The binder covered a surface of the large ribosomal subunit protein uL22 formed by two helices and their adjoining loops. Hydrophobic side chains filled its middle, and charged ones, mostly basic, lined its rim. The binder was a helical miniprotein of 91 residues.

Target sequence: MTKITAQLNSLRIAPRKVRIVADLIKGMEARDAEHQLRFLAKGASRPLLKLIKSAIANAHHNAGIKSDEPLVIRDLRVDEGRTLKRFMPRARGRATTIRKRTSNILLVLEPRVLSKSADAKRK

Starting binder: SNAALLRAVAAEAAKIEDKELGRDIIEFFRAKLNGEEGYLEQVADADDDEDERALMLLLFMRYLRDRGLNYSPEKIAENFRKVFDVYIANQ

This is the structural model for those sequences.
Amino acid sequence: MTKITAQLNSLRIAPRKVRIVADLIKGMEARDAEHQLRFLAKGASRPLLKLIKSAIANAHHNAGIKSDEPLVIRDLRVDEGRTLKRFMPRARGRATTIRKRTSNILLVLEPRVLSKSADAKRK
Amino acid sequence: SNAALLRAVAAEAAKIEDKELGRDIIEFFRAKLNGEEGYLEQVADADDDEDERALMLLLFMRYLRDRGLNYSPEKIAENFRKVFDVYIANQ
């Protein structure tokens, strides 16, 4: 089974923001997703672009998948990670607690499934 | 007002050379201002205008994908940014 996984944990971006990107690209061919994310210069798009590039490179180098073989984003799971607390100065020397959410991301790539192989075996 | 804001958006979108893309951008902003599809909630956590721009662009690209509309990502990003800048300036 040629499934390529890559993880990005403790990303300091709120899960809801990451899910907007994940929902856009899930099910997409990885190269197409890469092209779309390149034009989205901010937020969750940049770390996800880097994650996809790393996973594609791992597929070619470690799993022996040829560079012209299409890869599909089979799954892009976004889980809530640890909430980080930050303190901001306020008047009278008191600090306000600000919560910074984090995300844990699992990317799964696989080669495109050729479902038509079963059809081709028929007479 | 939302009507005045949508008029400003529409005026800027009319300058876009790809007239169908301009219409799609106007329709997207109309849907957002009407509270459709939860767009308002999805950008409520934006940290600043630049973060809001990125989130809105993602939602617009999702809007296009859901409707089977296919434009190059470069064309989308360039033209949406111009209209978004007018949207922010007139909020």

The binder's fourth helix lay across target I20, V21, L24 and L40. The acidic loop before it faced target R16 and K17, and the fifth helix reached target Q36 and F39.

All structures and outcomes here were computed by a model, so they are plausible predictions without experimental confirmation. Each variant carried one replacement in the binder and was compared with the incumbent, the best design up to that point.

## Variant 1: D45E

D45E ranked worse than the starting design. In the binder's acidic loop, the aspartate had formed a salt bridge with target R16 and a backbone hydrogen bond to target K17. Glutamate kept the charge, yet the model could no longer place the binder reliably, which suggested that side-chain length mattered here.

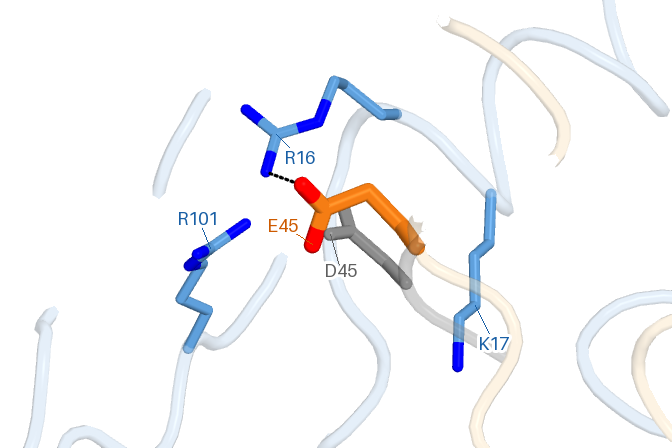
D45E is shown with the old side chain in gray, the new one in orange, and target R16, K17 and R101 in blue. Each close-up shows one of several predicted models, with close polar atoms joined by dashes; some don't hold up in repeat predictions, and the text doesn't count them.

## Variant 2: Q42L

Q42L, in the third helix, was predicted to be deleterious. The glutamine had only grazed target I20. Leucine might seem a natural partner for isoleucine, but the modelled complex became uncertain, and so faint a starting contact did not explain why.

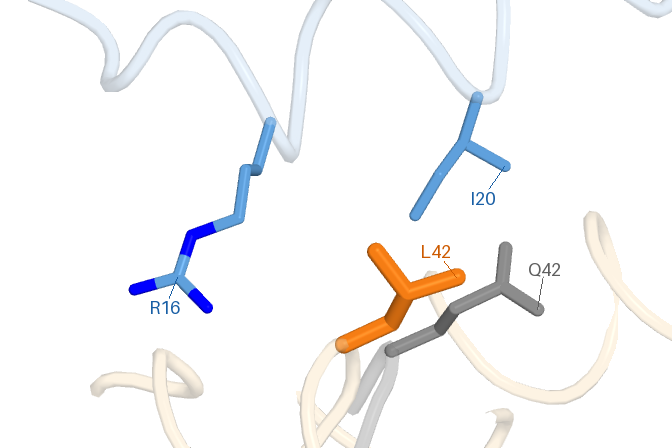
Q42L is shown with target R16 and I20.

## Variant 3: A44G

A44G was inferior by the score. This loop alanine had made only marginal contact with target R16, and with glycine no dependable binding mode emerged. Glycine frees the backbone, so it may have loosened the loop that presented the binder's acidic groups.

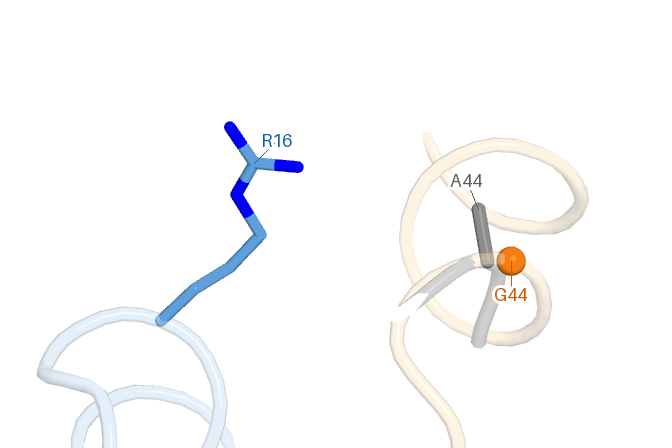
A44G is shown beside target R16.

## Variant 4: E74Y

With E74Y, the design was less likely to bind, by the model. The glutamate, in the fifth helix, had rested against target F39. Two aromatic rings can stack, but the tyrosine variant gave no trustworthy structure to support such a pairing.

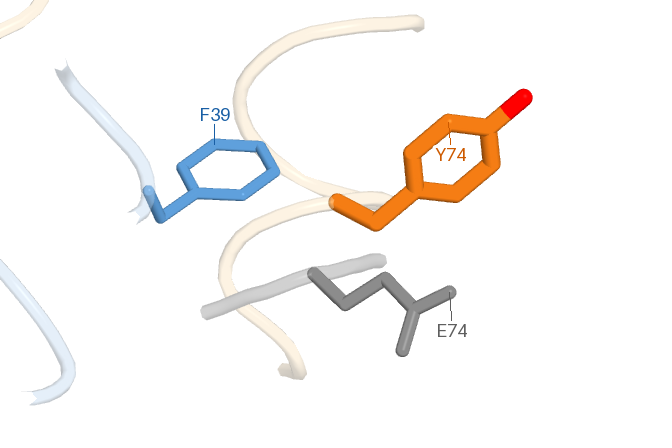
E74Y is shown beside target F39.

## Variant 5: L57Y

L57Y was expected to give a weaker binder. The leucine, in the fourth helix, had made hydrophobic contact with target L40. With tyrosine the binder's placement was uncertain, perhaps because a larger, rigid ring with a polar tip fitted poorly there.

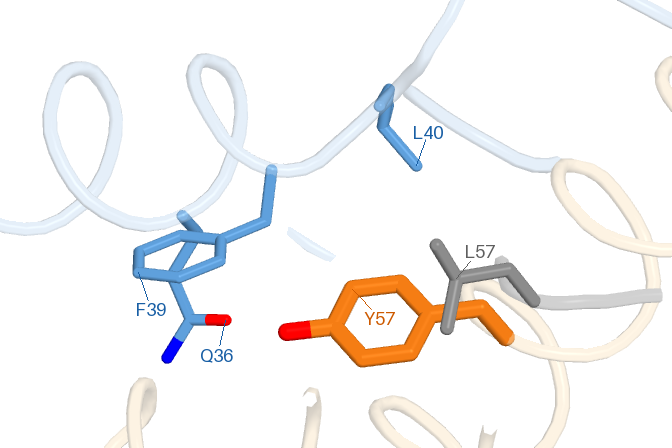
L57Y is shown with target Q36, F39 and L40.

## Variant 6: R62K

R62K ranked better and became the incumbent. From the fourth helix, arginine had leaned on target D23 and formed a salt bridge with it. Lysine lost the bridge but touched both D23 and L24 of the target. Its flexible chain may have suited the edge of the hydrophobic patch, at least with the neighboring side chains then present.

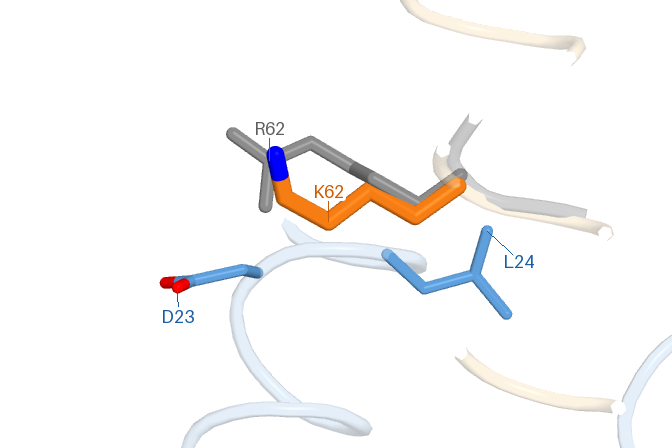
R62K is shown with target D23 and L24.

## Variant 7: E74D

E74D was predicted to be strongly deleterious. The complex could not be modelled with confidence once the side chain facing target F39 was shortened. Together with the tyrosine result, this suggested that glutamate's reach and flexibility mattered, since neither charge nor bulk alone substituted for it.

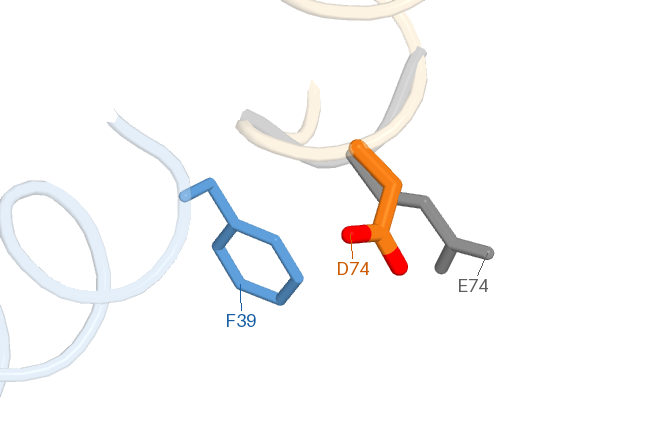
E74D is shown beside target F39.

## Variant 8: L58V

L58V was far superior by the score and was carried forward with R62K. At the center of the fourth helix's binding face, leucine had contacted target I20, V21 and L40. Valine kept these partners and added target L24. Although valine is usually less favorable in a helix, its smaller size may have let the two surfaces fit more closely.

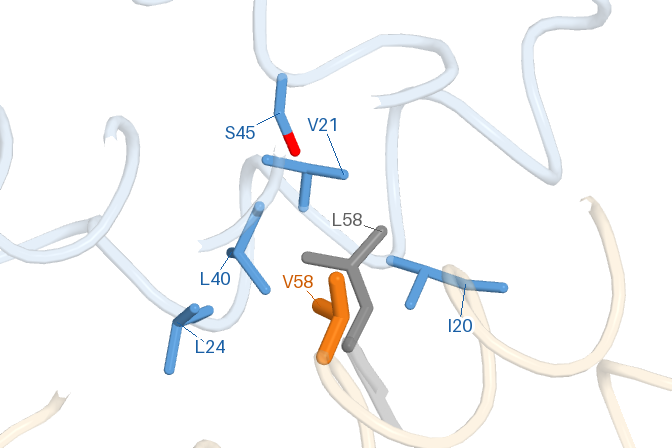
L58V is shown with target I20, V21, L24, L40 and S45.

## Variant 9: R65F

R65F ranked far worse than the incumbent. The arginine, late in the fourth helix, had hydrogen-bonded to the backbone of target L24 and K26 and lain against target M28. Phenylalanine left the binding mode unresolved. Its ring cannot make those bonds and presumably offered too little in exchange.

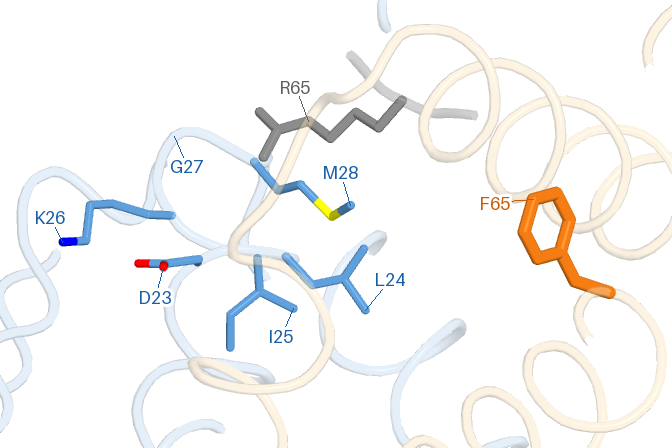
R65F, laid onto the earlier design's pose, is shown with target D23 through M28.

## Variant 10: K62R

The reversion K62R was predicted to be neutral, so lysine stayed. Arginine kept the contacts with target D23 and L24 and added a hydrogen bond to the backbone of target I20. Meanwhile, binder R65 traded its bond to the target's K26 backbone for one to the D23 backbone and lost touch with target M28. These shifts may have cancelled out, and lysine's earlier advantage was not evident with binder V58 in place.

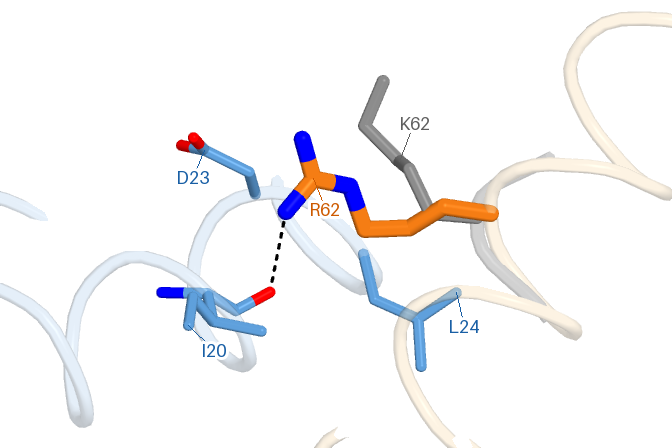
K62R is shown with target I20, D23 and L24.

## Variant 11: Q42E

Q42E was expected to weaken binding. In the incumbent, the glutamine sat against target I20, whereas glutamate merely brushed target R16 and formed no salt bridge. Since leucine had also ranked worse, a polar but uncharged side chain seemed to suit this position.

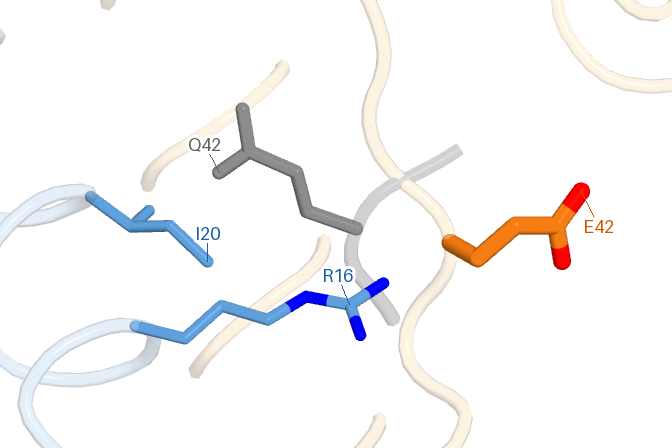
Q42E is shown with target R16 and I20.

## Variant 12: A54E

A54E made the design far more likely to bind, by the model, and the incumbent became A54E/L58V/R62K. The alanine, in the fourth helix, had touched only target K42. Glutamate contacted both A41 and K42 in that target loop and hydrogen-bonded to the A41 backbone.

Elsewhere, binder E50 met target K42, and binder R81 gained a hydrogen bond to the backbone of target F39. The new glutamate formed no salt bridge, so the benefit probably came from a broader fit along this edge of the site.

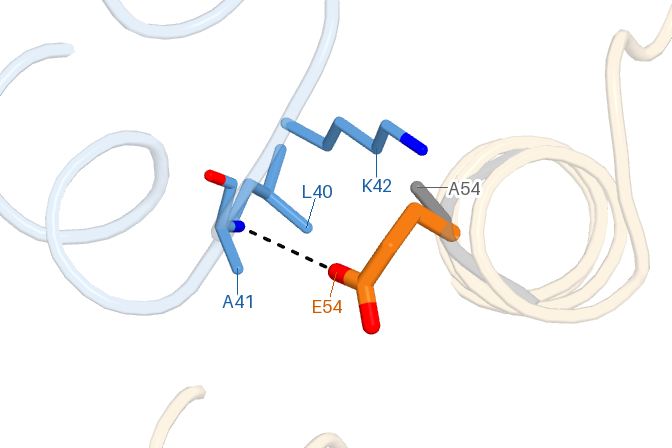
A54E is shown with target L40, A41 and K42.

## Variant 13: R65S

R65S ranked worse. Serine made no lasting contact with the target, probably being too short to reach L24, K26 or M28 there. Binder E41 also lost its backbone hydrogen bond to target R16, and binder M61 parted from target Q36. New contacts from binder E54 to target L40 and the K42 backbone apparently did not compensate.

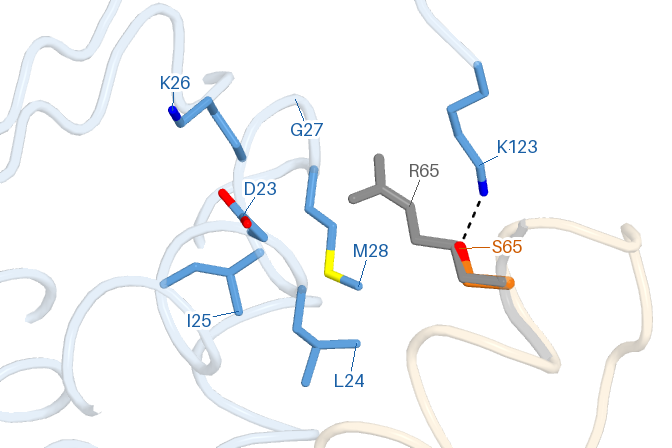
R65S is shown with target D23 through M28 and K123.

## Variant 14: N70D

N70D left the ranking essentially unchanged and was not kept. Neither asparagine nor aspartate at this binder loop position engaged the target consistently, so the added charge seemed to have no partner.

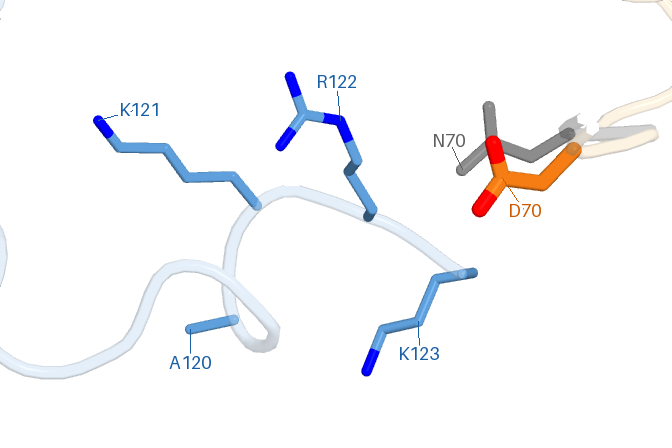
N70D is shown with target A120, K121, R122 and K123.

## Variant 15: D47E

D47E was level with the incumbent by the score, and aspartate remained. Both acids formed a salt bridge with target K17. Unlike binder position 45 in the same loop, this position appeared to have room for an extra methylene group.

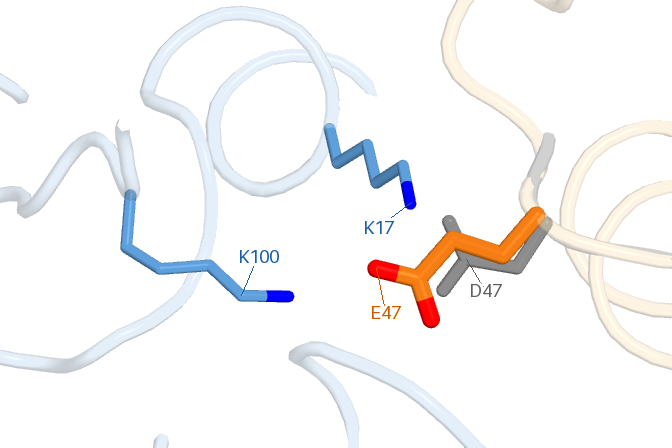
D47E is shown with target K17 and K100.

## Variant 16: R65W

R65W was predicted to be neutral and was not carried forward. Tryptophan gave up arginine's hydrogen bonds to the target backbone but stayed against target M28, while binder K62 gained a bond to the backbone of target D23.

Arginine's bonds therefore seemed replaceable when other contacts made up for them. Why phenylalanine fared so much worse was unclear, though it has a smaller ring and was tried before A54E.

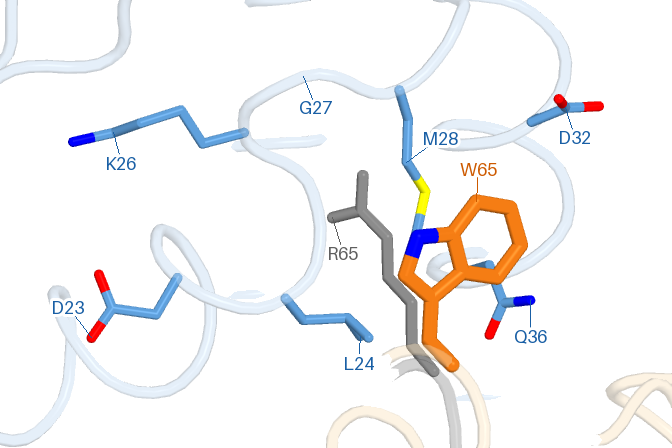
R65W is shown with nearby target residues, including D23, L24, K26 and M28.

## Variant 17: M61R

M61R was expected to give a much weaker binder. Methionine, in the fourth helix, had nestled among target L24, Q36 and L40. Arginine still touched both leucines and hydrogen-bonded to the side chain and backbone of Q36. Binder E54 gained contacts with target L40 and the K42 backbone, while binder R81 lost its bond to target F39. The cost of burying a charge between leucines plausibly outweighed the new hydrogen bonds.

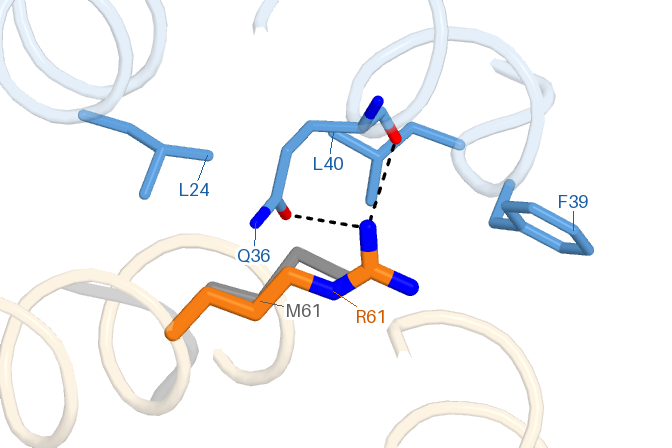
M61R is shown with target L24, Q36, F39 and L40.

## Variant 18: N70I

N70I ranked about the same, and the incumbent stood. Where asparagine had no stable partner, isoleucine only skimmed the target's terminal K121, R122 and K123. As with aspartate, this suggested that the position contributed little to the interface.

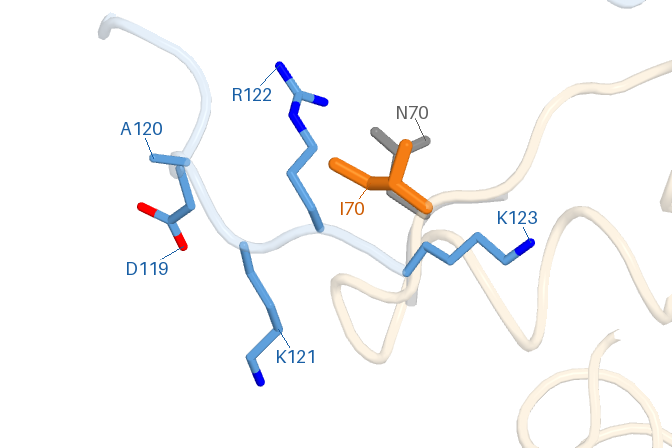
N70I is shown with target D119 through K123.

## The final design

The best design overall was A54E/L58V/R62K. It ranked far better than the start, and its interface was predicted with confidence.

Final binder: SNAALLRAVAAEAAKIEDKELGRDIIEFFRAKLNGEEGYLEQVADADDDEDERELMLVLFMKYLRDRGLNYSPEKIAENFRKVFDVYIANQ

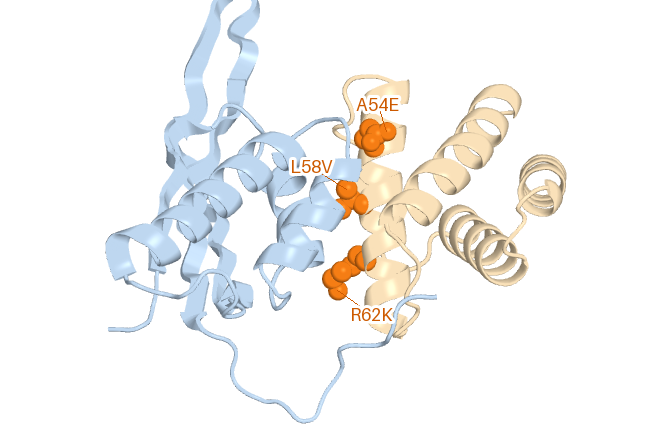
The whole final complex is shown with the target in pale blue, the binder in pale orange and the A54E/L58V/R62K side chains as orange spheres.

## What the target favored

At the center, the predictions favored nonaromatic, hydrophobic side chains on the binder's fourth helix. L57, V58, L59 and M61 together covered target I20, V21, L24 and L40. Compact valine was much preferred to leucine at 58, whereas tyrosine at 57 and especially arginine at 61 were disfavored.

At the basic rim, the preferred design paired binder D45 with target R16, binder D47 and D51 with target K17, and binder D48 with target K42. Binder position 45 favored the shorter acid, while 47 accepted either. Nearby, the model disfavored glycine at binder position 44, and leucine or glutamate in place of binder Q42.

Along the target's loops, the predictions favored side chains with enough reach: binder E54 for the backbone of target A41, and binder E74, rather than aspartate or tyrosine, for target F39, which binder P73 and R81 also contacted. Binder position 65 did best with arginine or tryptophan against target M28, with serine and phenylalanine the choices to avoid. At binder position 62, lysine was predicted to serve at least as well as arginine beside target D23 and L24.